# Editing a nanobody against a stress-response A/B barrel protein

The target is a stress-response A/B barrel domain-containing protein from Pseudomonadota.

Target sequence: MIRQITLIRFKPKVGTDQIQAMTDGFNGLANIIPTVSRFEFGPDLEIREDTWDYALVIDFPGEEALFAYRDHPTHLSFVDRFMPLIDEVARVQYLVE

Starting nanobody, numbered sequentially along the chain: QWQLVESGGGLVQAGGSLRLSCTASGFLLEDNSNAWYRQTAGNEREWVAFITEDGDTDYAKSVKGRFTISRDNAKNTVYLQMNSLKPEDTAVYYCATVIENSRIGLRKLYWGQGTPVTVSS

Every structure and outcome here is a computed prediction, not a laboratory measurement.

## CDR3 and the target's Leu76 and Met83

The first trial, N101Y, is predicted to render the binder far less potent at binding the target. Asn101, in the binder's CDR3 loop, rests against Met83 on a target helix. With tyrosine there, the binder cannot be placed reliably, so a lack of room for the ring is only a guess.

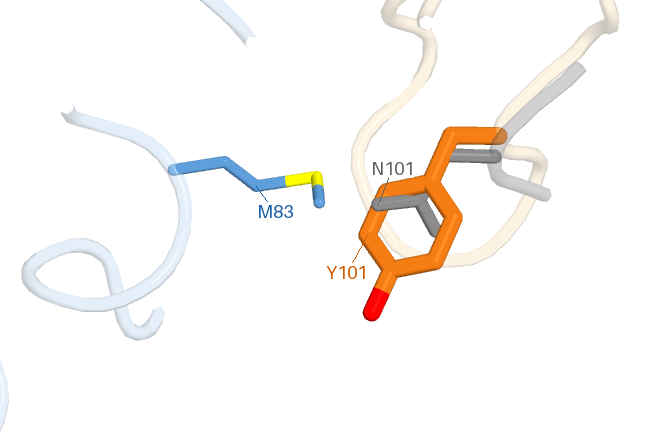
N101Y beside target Met83, with the old side chain in gray, the new one in orange and the target in blue. These views use one predicted model apiece and draw its polar contacts as dashes; the description keeps to bonds found in a majority of the models.

The V98A variant's predicted affinity rises above that of the starting design. The smaller alanine still touches target Leu76, and the binder's framework residues Tyr37 and Trp47 gain hydrogen bonds to target Ser77 and Thr74, respectively. Trimming the side chain may let the framework settle better, although binder Glu44 loses its salt bridge to target Arg81. V98A is carried forward.

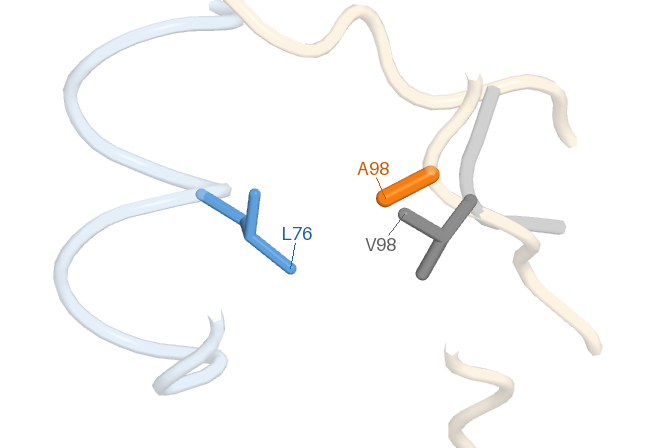
V98A beside target Leu76.

After I104P, the binder is expected to bind far more loosely than the best design so far. Its Ile104 lies against target Met83 and Val89 and makes a backbone hydrogen bond to Arg91 on a target strand. The variant has no dependable bound arrangement, perhaps because proline, with its rigid ring and no amide hydrogen, disrupts that backbone pairing.

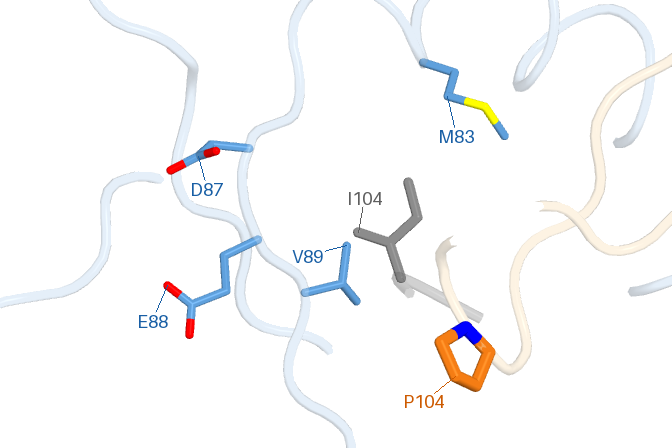
I104P laid onto the earlier design's pose, with target Met83, Asp87, Glu88 and Val89.

## The CDR2 side of the interface

E53R renders the binder less potent in the prediction. Binder Glu53 sits near the similarly charged target Asp71, but arginine forms no salt bridge in its place, nor any other lasting contact. The neighboring target Arg70 may make a positive charge unwelcome, though the contacts do not settle the cause.

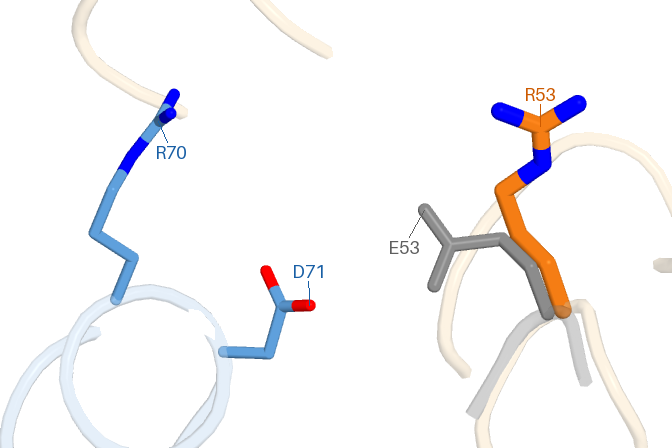
E53R near target Arg70 and Asp71.

The F50A variant's computed affinity sinks far below that of the best design so far. Binder Phe50 covers His72 and Pro73 of the target, and with alanine no trustworthy complex emerges. Aromatic rings pair well with both histidine and proline, so this one probably serves as an anchor.

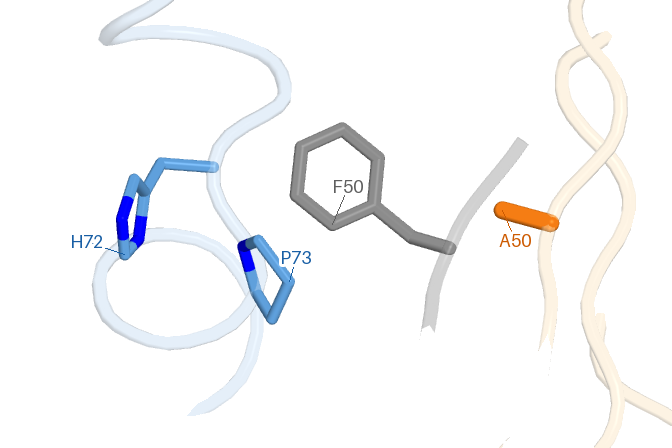
F50A beside target His72 and Pro73.

## CDR3 along the target's helix and strand

After N101S, the binder is predicted to bind about as before. Its Asn101 only grazes target Met83 at this stage, and serine makes no consistent contact, so there seems little to lose. Elsewhere, binder Glu44 regains its salt bridge while binder Tyr37 and Gly105 each lose a hydrogen bond. The asparagine stays.

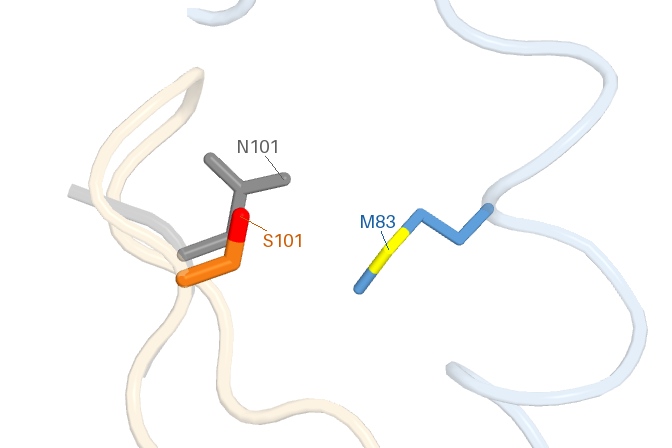
N101S beside target Met83.

I104L makes the modelled binder more potent at binding the target. Leucine keeps the contact with target Met83 and the backbone bond to target Arg91, while exchanging target Val89 for Ile86 and Glu88. Binder Trp111 also gains a hydrogen bond to target Asp80. Leucine branches farther from the backbone than isoleucine, which may fit better where helix meets strand. I104L joins V98A.

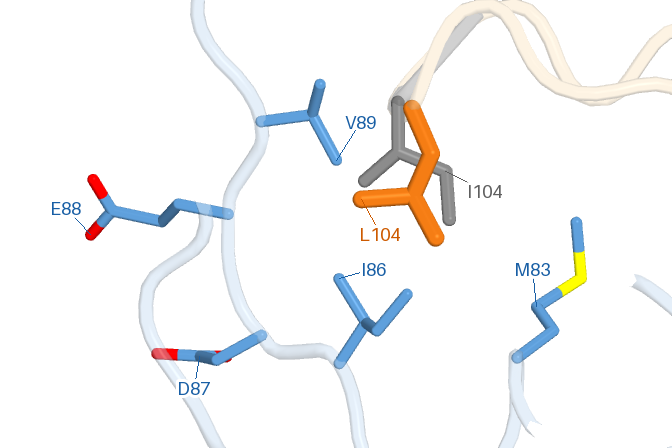
I104L among target Met83, Ile86, Asp87, Glu88 and Val89.

The R107P variant's predicted affinity falls far below that of the best design so far. Binder Arg107 forms a salt bridge with target Asp71, despite the positive target Arg70 nearby. Proline gives this up for contact with target Leu76 and probably constrains the loop too. A new salt bridge from binder Glu100 to target Arg70 does not compensate.

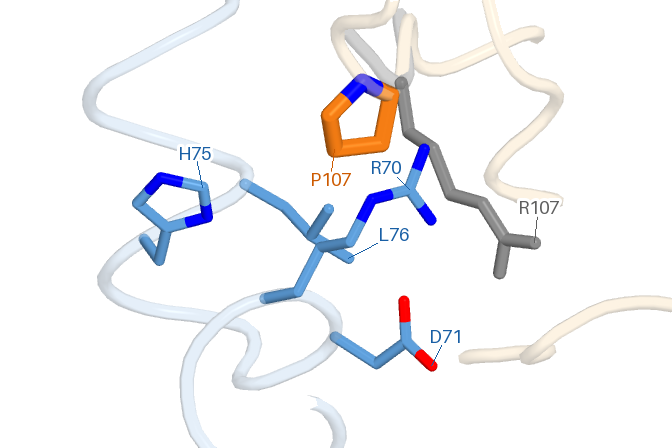
R107P with target Arg70, Asp71, His75 and Leu76.

After R103A, the binder is expected to bind more loosely. Its Arg103 donates a hydrogen bond to the backbone of target Asp87, which alanine's methyl group cannot do. The position loses steady contact, and the bond from binder Trp111 to target Asp80 disappears as well.

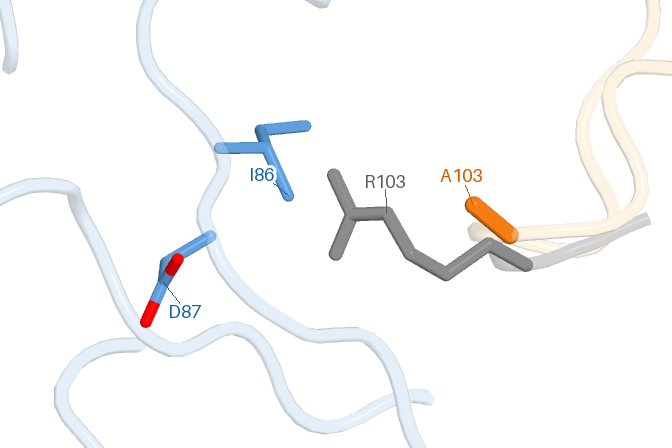
R103A near target Ile86 and Asp87.

R103N also lowers the binder's predicted potency. Asparagine can donate hydrogen bonds, yet the same two bonds are lost, even as binder Phe50 gains contact with target His72. Polarity alone seems insufficient, and reaching the target's strand probably takes arginine's length.

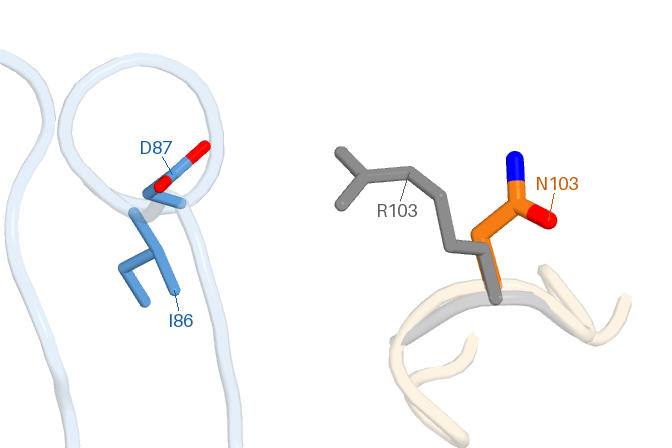
R103N near target Ile86 and Asp87.

## CDR3 facing the target from Arg70 to Met83

The K108G variant's computed affinity climbs above that of the best design so far. Binder Lys108 leans on target Met83, whereas glycine just brushes target Leu76, Val79, Asp80 and Met83. Other binder residues pick up contacts: Asn101 with target Met83, and Leu106 with target Val89. Binder Tyr37 trades its hydrogen bond to target Ser77 for packing, and binder Trp111 loses its packing against target Asp80. Glycine's small size and flexibility may let the loop nestle against the helix. K108G is kept, along with V98A and I104L.

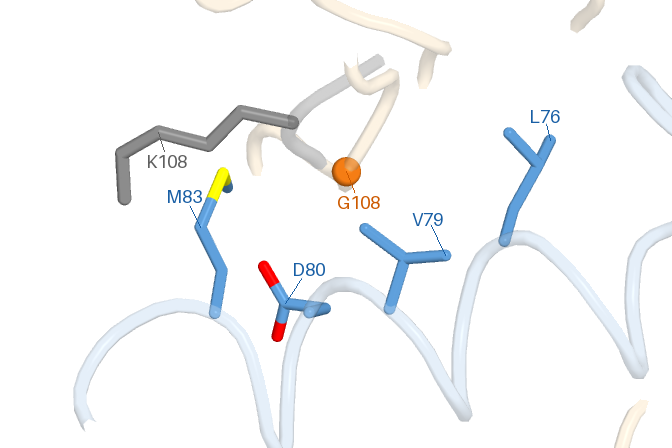
K108G with target Leu76, Val79, Asp80 and Met83.

After R107L, the modelled binder holds on more loosely. Leucine lies against target Arg70 and Leu76 but cannot replace the salt bridge to target Asp71. Binder Ala98 also loses touch with target Leu76, and binder Leu109 loses a backbone hydrogen bond to target Asp80. Hydrophobic contact appears a poor trade for the charge pair.

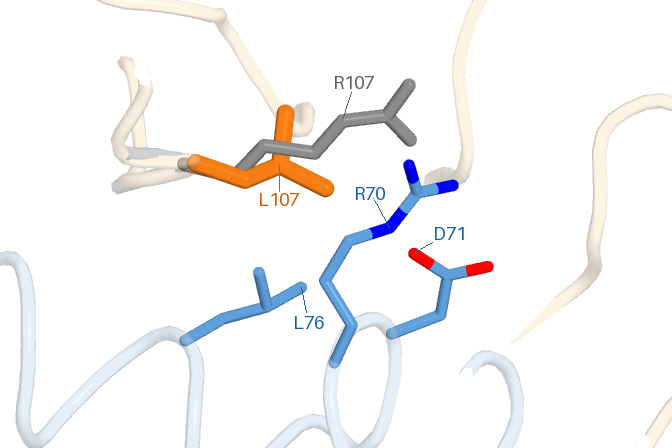
R107L with target Arg70, Asp71 and Leu76.

R107P, now tried next to binder Gly108, again renders the binder far less potent in the prediction. Proline touches target Arg70, His75 and Leu76, and binder Glu100 again pairs with target Arg70. However, the salt bridge to target Asp71 goes, as do the same binder Ala98 and Leu109 interactions lost with leucine. The steeper drop suggests an added cost from proline's restricted backbone.

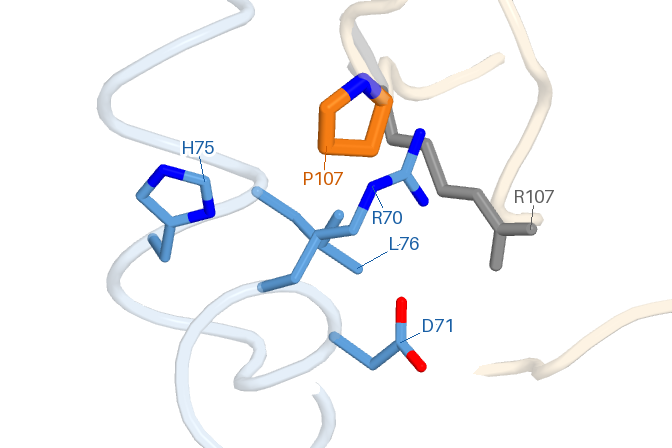
R107P in the Gly108 design, with target Arg70, Asp71, His75 and Leu76.

The R107D variant's expected affinity drops below that of the best design so far. Aspartate puts a negative charge near target Asp71, replacing attraction with likely repulsion, and does not pair with target Arg70. Binder Leu106 also loses contact with target Val89. The binder keeps Arg107.

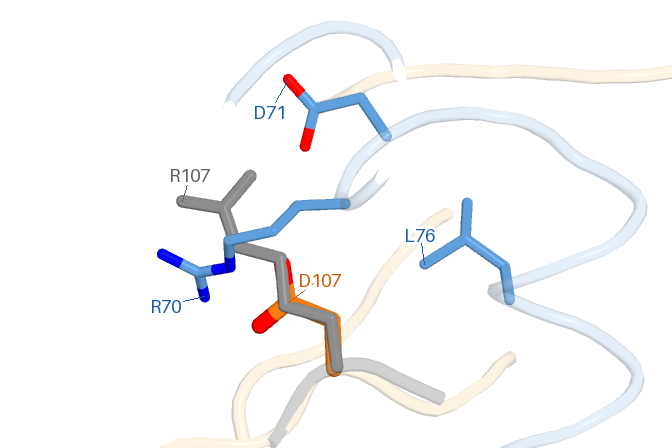
R107D with target Arg70, Asp71 and Leu76.

After L109I, predicted binding is about the same. Both side chains sit against target Leu76, Ser77 and Asp80, and the backbone hydrogen bond to Asp80 survives. This stretch of helix seems to accept either branching pattern, and the leucine stays.

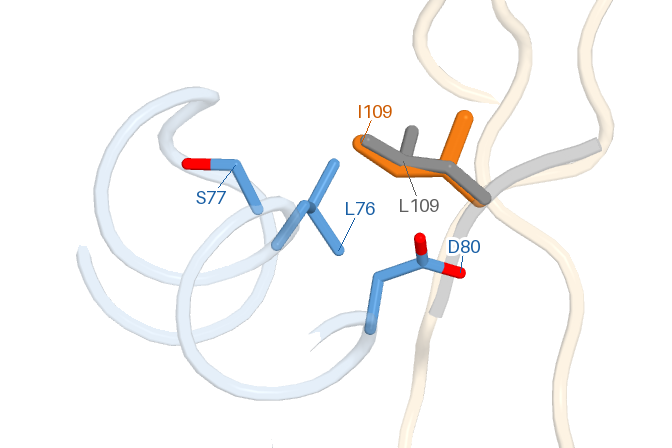
L109I beside target Leu76, Ser77 and Asp80.

## Around the target's Val79 and Met83

N101L is predicted to leave the binder far less potent. Leucine touches target Met83 just as asparagine does, but binder Leu106 loses its contacts with target Met83 and Val89, and binder Leu109 loses its backbone bond. Binder Arg103 also ends up near the positive target Lys11. Since serine is tolerated here and tyrosine is not, a larger, more hydrophobic side chain may unsettle the loop.

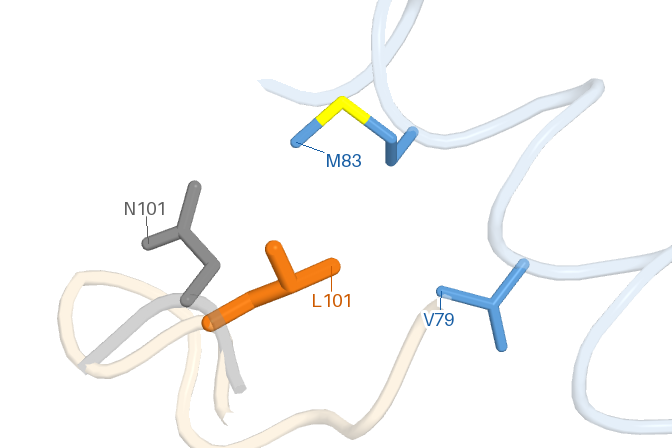
N101L beside target Val79 and Met83.

The L106F variant's modelled affinity sinks far below that of the best design so far. Phenylalanine keeps leucine's contacts with target Val79, Met83 and Val89 and adds target Ile86, but the backbone bond from binder Leu109 to target Asp80 is lost. The ring may prop the loop out of position even while touching more of this hydrophobic patch.

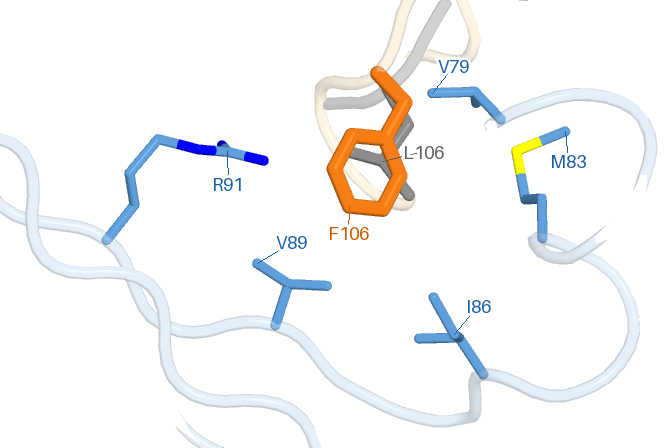
L106F among target Val79, Met83, Ile86, Val89 and Arg91.

## The whole interface

The best design overall carries V98A/I104L/K108G. It is predicted to bind far better than the starting nanobody, and its interface is modelled with confidence.

Final sequence: QWQLVESGGGLVQAGGSLRLSCTASGFLLEDNSNAWYRQTAGNEREWVAFITEDGDTDYAKSVKGRFTISRDNAKNTVYLQMNSLKPEDTAVYYCATAIENSRLGLRGLYWGQGTPVTVSS

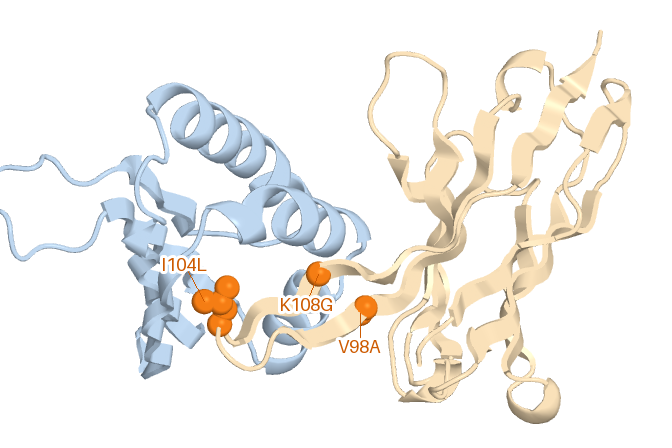
The final complex, with the target in pale blue, the binder in pale orange and the V98A/I104L/K108G positions as orange spheres.

The predictions favor a binder that covers the target's His72 and Pro73 with aromatic rings. Binder Phe50 appears especially important, while the framework's Tyr37 and Trp47 contact the same patch but are untested. In CDR3, they favor leucines at 104 and 106 against the hydrophobic surface around target Met83. They also favor two binder arginines: Arg103 to reach the backbone of target Asp87, and Arg107 to pair with target Asp71.

Around these contacts, small binder residues fare well: alanine at 98, glycine at 108, and asparagine or serine at 101. Position 109 accepts leucine or isoleucine.

The edits to avoid in the binder are proline at 104 or 107, larger hydrophobic side chains at 101 or 106, arginine at 53, and removal of Phe50 or either CDR3 arginine. Extra contact seems to matter less than a loop that fits closely and keeps its backbone hydrogen bonds to target Asp80 and Arg91.